A tryptophan on a strand of RsfS, the ribosomal silencing factor of actinomycetes, was the landmark of this site. The surface also included a helical phenylalanine with a neighbouring tyrosine, several charged strand residues and a hydrophobic loop. A 70-residue minibinder met it with two helices. All structures and binding outcomes described here were computed, not measured.

Target sequence: MVASPESVQMAEIAVHAARDKLADDVVAIDVSEQLVITDVFVIASADNERQVSAILDEVEDKLREAGYKPVRREGTREGRWALVDYVELVVHIQHAEEREFYALERLWKDCPIIDIPEDAAS

Starting binder: SMTKKERIEFLKRELRALFRILIRSGKYIRDVIESGEGSDEEIRKLLEANKRSLDKLAELMNELIEEIER

Folding the sequences together gives this model.
């Protein structure tokens, strides 16, 4: 199994949106061999709760512009963690300290990384 | 750095999020089976993927248990 072209396009939108808000360590993981109907995890980290919120808002805005609505959103009161679920794509935004404690991509190390090139602005 | 309480709460959140994804996976597999539209090979592949995802849940659960016991 590989992530569908549509799922990859959604992931590209999410990754670029997160990068536009200066998210750290943005990775897209093809989880289609490991999960049923979910194709891609995008994981991003941020240094503070305001940046977590800014990344989340931009990801949702850009995916909404492309015609995608989430089925579920999660967050904490402190704003240091957020998850947006689009079924085929799940976007995970966490504080850098949590990423250091447990890099979520380690759980999915057996899955391929989807290469999403940066614009020249990197 | 994160306290023990913060690490436990983080692991609980991640576990809950993954569990909800897996609940959705189980419902989808049931729907495919009940519809009669899936071939035996397709259903077998779905069940194998579901088993692998349960292994991920178990791995994350073990991380939580270790953190509690630490």
């Amino acid at each position: 199994m590989v992530a569908s072209p549509e799922s990859v396009q959604m992931a590209e939108i999410a990754v670029h949106a997160a990068r536009d808000k200066l998210a750290d360590d943005v990775v897209a993981i093809d989880v289609s061999e490991q999960l049923v109907i979910t194709d891609v995890f995008v994981i991003a980290s941020a240094d503070n709760e305001r940046q977590v919120s800014a990344i989340l808002d931009e990801v949702e805005d850009k995916l909404r512009e492309a015609g995608y609505k989430p089925v579920r959103r999660e967050g904490t009161r402190e704003g240091r963690w957020a998850l947006v679920d689009y079924v085929e794509l799940v976007v995970h935004i966490q504080h850098a300290e949590e990423r250091e404690f447990y890099a979520l991509e380690r759980l999915w190390k057996d899955c391929p990384i989807i290469d999403i090139p940066e614009d020249a602005a990197s | 750095s994160m306290t023990k309480k913060e690490r436990i709460e983080f692991l609980k959140r991640e576990l809950r999020a993954l569990f909800r994804i897996l609940i959705r996976s189980g419902k989808y597999i049931r729907d495919v089976i009940e519809s009669g539209e899936g071939s035996d090979e397709e259903i077998r592949k779905l069940l194998e993927a579901n088993k692998r995802s349960l292994d991920k849940l178990a791995e994350l659960m073990n991380e939580l248990i270790e953190e509690i016991e630490r």

Along the binder's first helix, Phe10 lay against target Phe101 and Tyr102, Glu14 hydrogen-bonded to that tryptophan, Trp81, and Arg24 paired with target Asp85. The second helix reached target Gln34, Tyr102 and Leu107. Each round changed the best design so far, and its substitutions were kept only if the result ranked better.

The first round combined Met2 to Lys, Arg24 to Ile and Glu63 to Ile, and ranked far worse. No reliable complex was predicted. Isoleucine could reproduce neither Arg24's salt bridge to target Asp85 nor its hydrogen bond to Thr38, a plausible cost, though the other substitutions also altered interface residues.

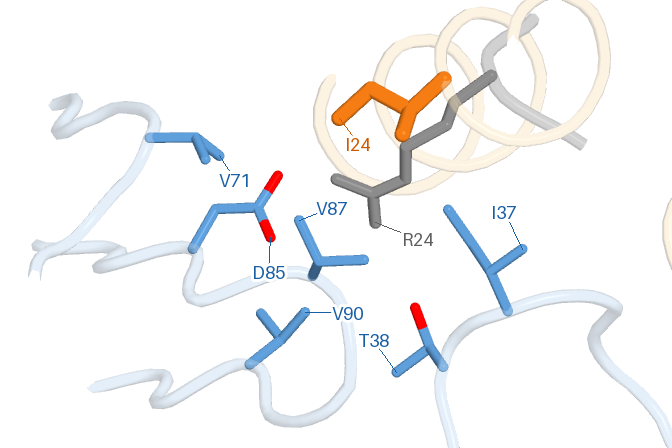
Arg24 to Ile near target Thr38 and Asp85, with the old side chain gray, the new one orange and target residues blue. Here and below, any dashes link polar atoms that lie close in one sampled model; only those that persist from model to model count as bonds in the text.

Glu14 to Val, Ile21 to Val and Arg24 to Lys came next and also ranked far worse. The binder could not be placed with confidence. Glu14 had hydrogen-bonded to target Trp81 and His92, and Ile21 had rested on target Leu35 and Phe41, so the valines probably sacrificed both polar pairing and hydrophobic reach.

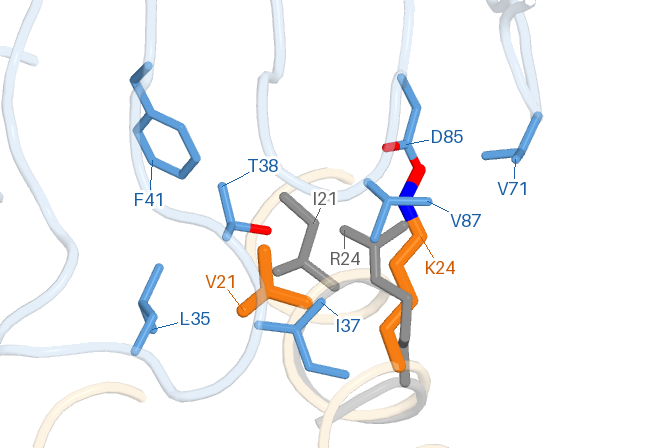
Arg24 to Lys and Ile21 to Val, with target Leu35, Phe41 and Asp85.

With Arg7 to Val, Ile21 to His and Ala49 to Asn, the design ranked far worse. Again there was no trustworthy pose. A polar histidine may have been ill suited to target Leu35 and Phe41, while valine may have fallen short of target Phe101, which Arg7 had covered.

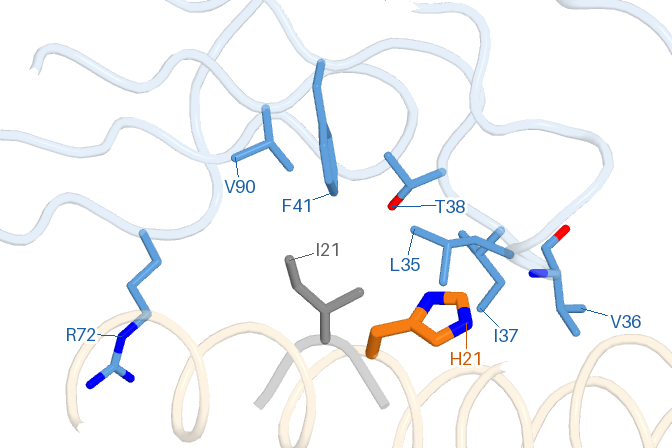
Ile21 to His among target Leu35, Ile37 and Phe41.

Round four tried Arg7 to Lys and Glu63 to Asp, and ranked better. The lysine stayed against target Phe101, and the shorter aspartate added a hydrogen bond to target Tyr102, where glutamate had only packed. Binder Phe10 also gained contact with target Trp81, and binder Leu11 with Tyr102, suggesting a closer fit over the aromatic patch. Both substitutions were carried forward.

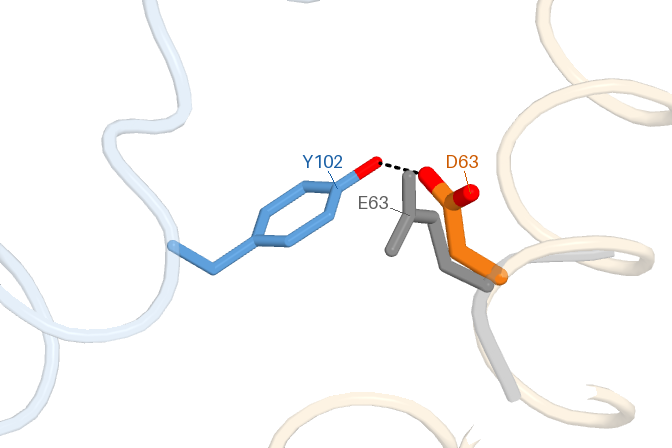
Glu63 to Asp beside target Tyr102.

Adding Met2 to Leu, Glu6 to Gln and Asn50 to Gln gave a design that ranked better still. Leucine kept methionine's place against target Glu97, Glu98 and Phe101, while the glutamines only grazed the target. Binder Phe10 reached target Gln94, but binder Arg13 lost its salt bridge to Glu98. These shifts did not clearly explain the gain. All three substitutions were kept.

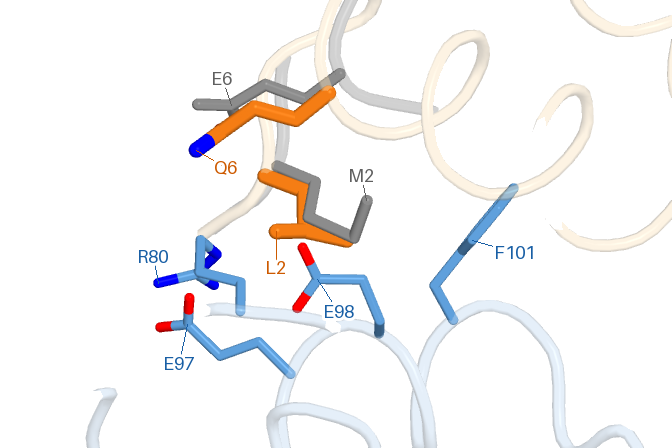
Met2 to Leu and Glu6 to Gln, with target Arg80, Glu97, Glu98 and Phe101.

Leu11 to Tyr, Arg16 to Tyr and Ala49 to Tyr together ranked far worse. Tyr49 made new contacts, including a hydrogen bond to the backbone of target Met1, but position 16 lost its salt bridge to target Glu74. Binder Phe10 and Glu14 no longer packed against target Trp81, perhaps displaced by the larger ring at position 11.

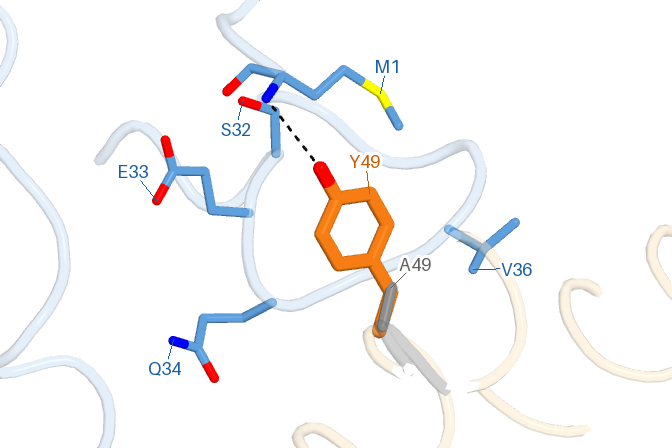
Ala49 to Tyr near target Met1, Glu33 and Val36.

In round seven, Tyr28 to Gly and Leu60 to Tyr ranked far worse. Tyr60 met target Tyr102 and Leu107 as leucine had, but glycine gave up most of the packing against target Val36 and Ile37. That loss, along with glycine's tendency to loosen a helix, may have outweighed the hydrogen bonds gained to the target backbone nearby.

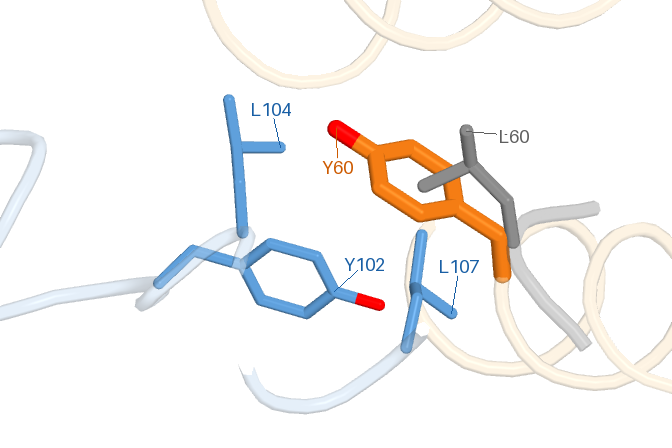
Leu60 to Tyr beside target Tyr102, Leu104 and Leu107.

The variant carrying Phe10 to Met, Leu22 to Val and Ser53 to Asp ranked far worse. Methionine still met target Phe101 and Tyr102 but missed Trp81 and Gln94, suggesting that a broad ring spanned this surface better. On the second helix, near the new aspartate, binder Lys56 lost its salt bridge to target Asp110.

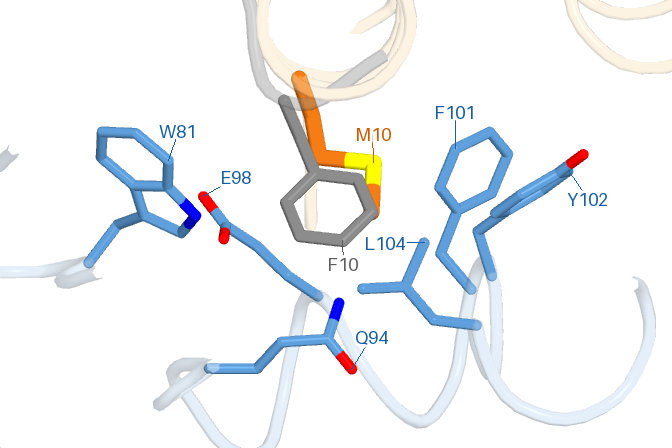
Phe10 to Met among target Trp81, Gln94, Phe101 and Tyr102.

Round nine paired Ala17 to Tyr with Arg52 to His and ranked far worse. The tyrosine added packing against target Glu74 and Leu83 and a hydrogen bond to Asp85. Histidine lost arginine's bond to the backbone of target Glu33, and binder Leu60 came off target Leu107. With gains as well as losses, the contacts left the size of the drop unexplained.

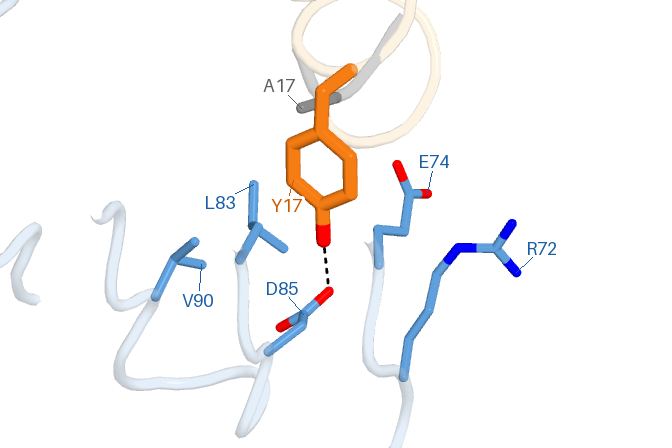
Ala17 to Tyr near target Glu74, Leu83 and Asp85.

Next came Leu11 to Trp, Arg16 to Lys and Glu67 to Trp, which ranked far worse. Each new side chain kept its predecessor's partners, yet binder Phe10 and Glu14 again lost their packing against target Trp81. The same had happened with tyrosine at position 11, strengthening the suspicion that bulk there disturbed its neighbours.

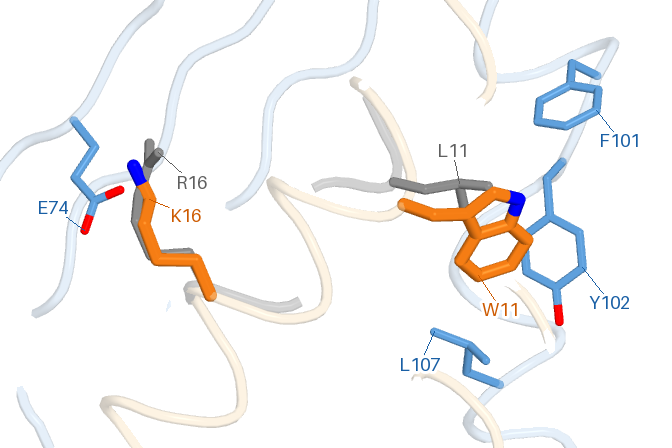
Leu11 to Trp and Arg16 to Lys, with target Glu74, Phe101 and Tyr102.

After Glu14 to Leu, Ser25 to Ile and Leu46 to Trp, the design ranked far worse. No dependable pose emerged. Like valine earlier, leucine at position 14 could not hydrogen-bond to target Trp81 or His92, and the other two substitutions may have crowded target Val36.

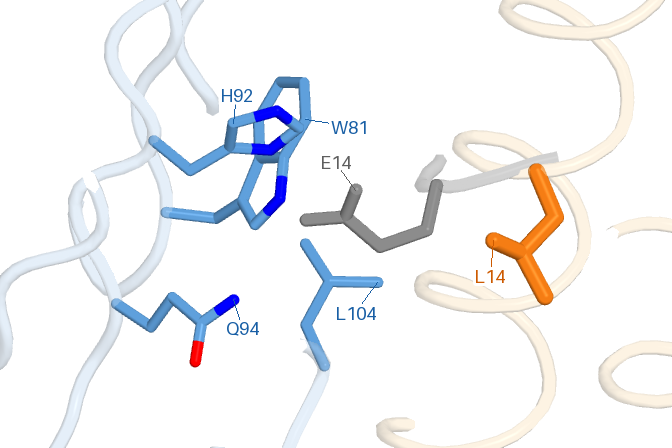
Glu14 to Leu, laid onto the earlier design's pose, with target Trp81, His92 and Gln94.

Round twelve introduced Lys7 to Leu, Phe10 to Leu and Leu22 to Met, and ranked far worse. Leu10 retained target Glu98 and Tyr102 but lost Trp81, Gln94 and Phe101. Binder Leu11 and Glu67 also left Phe101. As with methionine, hydrophobicity alone seemed a poor replacement for the ring at position 10.

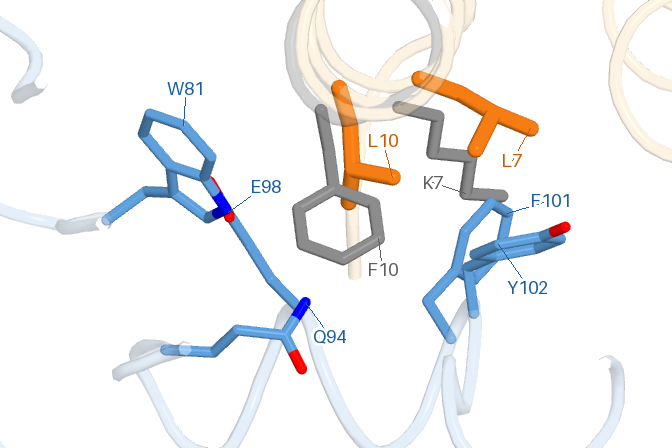
Phe10 to Leu and Lys7 to Leu, with target Trp81, Phe101 and Tyr102.

The combination of Leu2 to Asn, Arg13 to Ile and Asp63 to Met ranked far worse. Asn2 made no lasting contact, Ile13 only brushed target Thr76 and Trp81, and Met63 lost the hydrogen bond to target Tyr102. Binder Phe10 and Leu11 also came away from target Phe101, so the cost was probably spread across the aromatic patch.

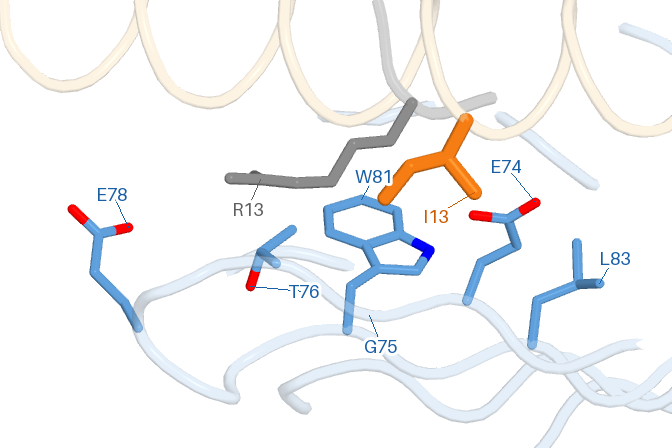
Arg13 to Ile near target Thr76, Glu78 and Trp81.

Phe10 to His, Ala17 to Glu and Arg52 to Glu followed, ranking far worse. The prediction settled on no convincing complex. Histidine made a largely hydrophobic contact more polar, and the glutamate at position 17 may have been repelled by target Glu74 and Asp85.

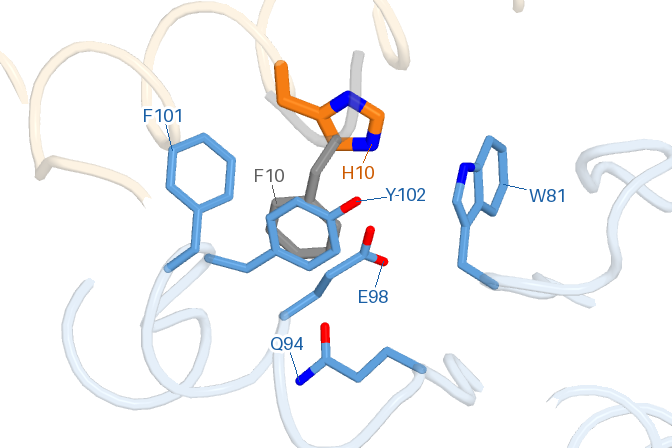
Phe10 to His among target Trp81, Phe101 and Tyr102.

Round fifteen combined Ala49 to Lys, Arg52 to Asn and Ser53 to Ala, and ranked better. Where alanine had scarcely reached the target loop, Lys49 lay along Glu33, Gln34 and Val36 and hydrogen-bonded to the backbone of Ser32. Asn52 made no stable contact, so the hold on this loop appeared to have moved one helical turn along the binder. Binder Ile21 lost contact with target Leu35. All three substitutions were carried forward.

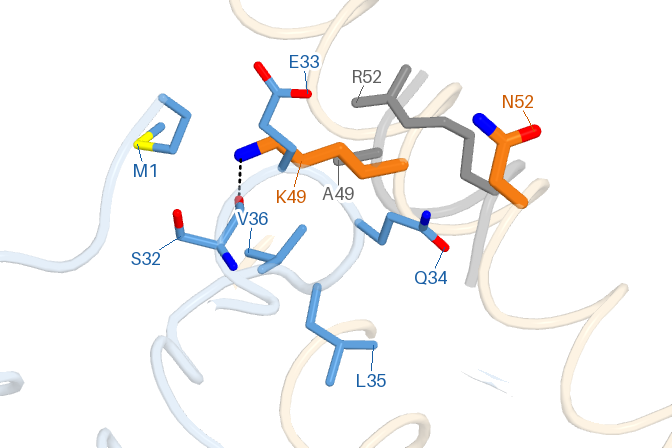
Ala49 to Lys and Arg52 to Asn beside target Ser32, Glu33, Gln34 and Val36.

On that design, Lys56 to Leu and Asp63 to Met ranked far worse. Leucine still touched target Trp108 but lost the packing and backbone hydrogen bond at Leu107, while methionine again forfeited the bond to target Tyr102. This edge of the interface seemed to need polar partners.

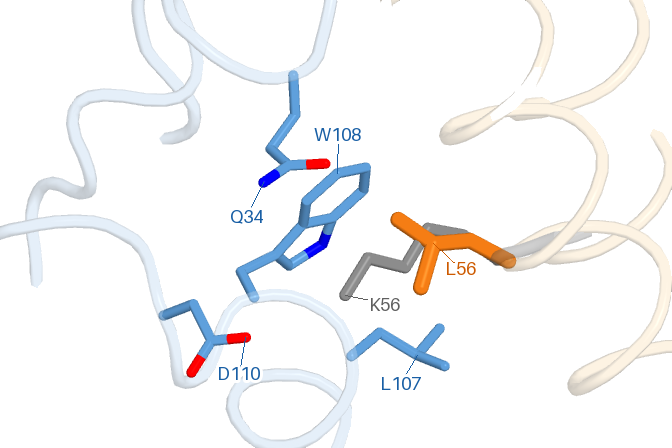
Lys56 to Leu near target Leu107, Trp108 and Asp110.

A round of Lys7 to Phe, Ser25 to Val and Lys49 to Val ranked far worse. Val49 kept target Gln34 and Val36 but could not bond to the Ser32 backbone, and position 25 shifted from target Val36 to Leu35. Phe7 lay against target Phe101 and Tyr102 while binder Phe10 and Leu11 lost Phe101, as though the new ring competed with them.

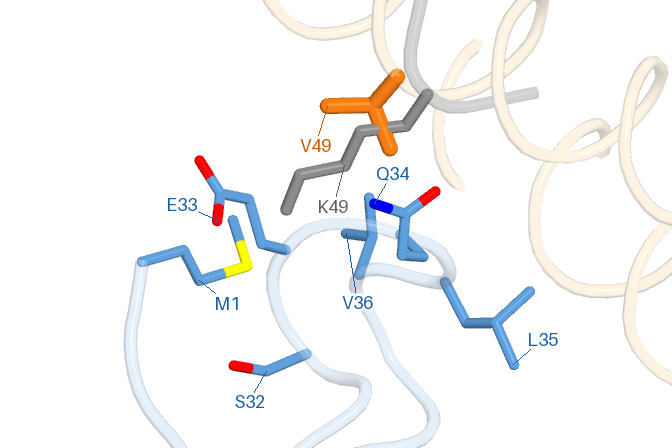
Lys49 to Val beside target Ser32, Gln34 and Val36.

With Arg20 to Lys, Arg24 to Glu and Leu46 to Met, the design ranked far worse. Lys20 and Met46 preserved the earlier contacts. Glu24, however, lost the salt bridge to target Asp85, the hydrogen bond to Thr38 and the packing against Val87, making the charge reversal the likeliest cause.

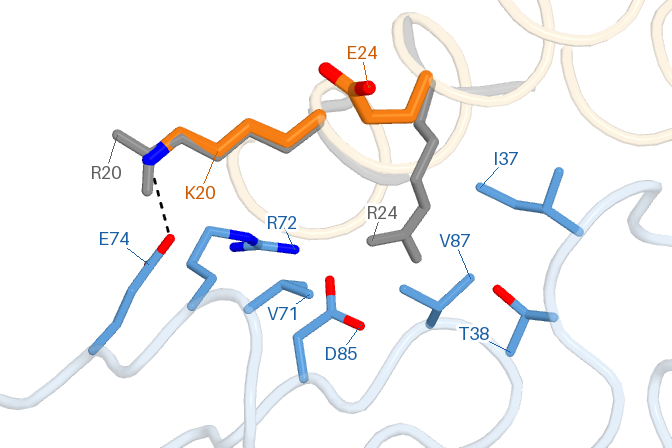
Arg24 to Glu and Arg20 to Lys, with target Thr38, Arg72, Glu74 and Asp85.

The best design overall came from round fifteen. It ranked far better than the start and had a confidently predicted interface. It carried Met2 to Leu, Glu6 to Gln, Arg7 to Lys, Ala49 to Lys, Asn50 to Gln, Arg52 to Asn, Ser53 to Ala and Glu63 to Asp.

Final binder: SLTKKQKIEFLKRELRALFRILIRSGKYIRDVIESGEGSDEEIRKLLEKQKNALDKLAELMNDLIEEIER

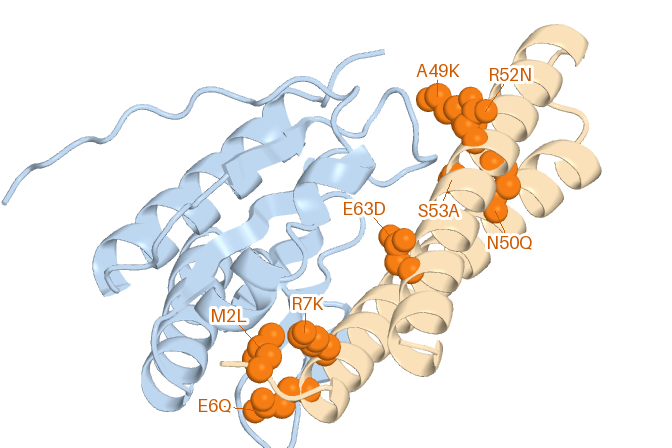
The final complex, with the target pale blue, the binder pale orange and side chains that differ from the start as orange spheres.

Because substitutions always came in groups, the preferences of single positions remained inferences. Over target Trp81, Phe101 and Tyr102, the predictions favored a binder with phenylalanine at 10, leucines at 2 and 11 and lysine at 7, edged by hydrogen-bonding carboxylates at 14 and 63. They favored arginine at 24 opposite target Asp85, a positive charge at 20 opposite Glu74, isoleucine at 21 against Phe41 and tyrosine at 28 over Val36 and Ile37. On the second helix, they favored lysines at 49 and 56, long enough to pack and still bond to the target backbone. They disfavored designs with bulky rings at 11, replacements for Phe10 or Arg24, glycine at 28, or hydrophobic side chains in place of the hydrogen-bonding ones at 14, 56 and 63.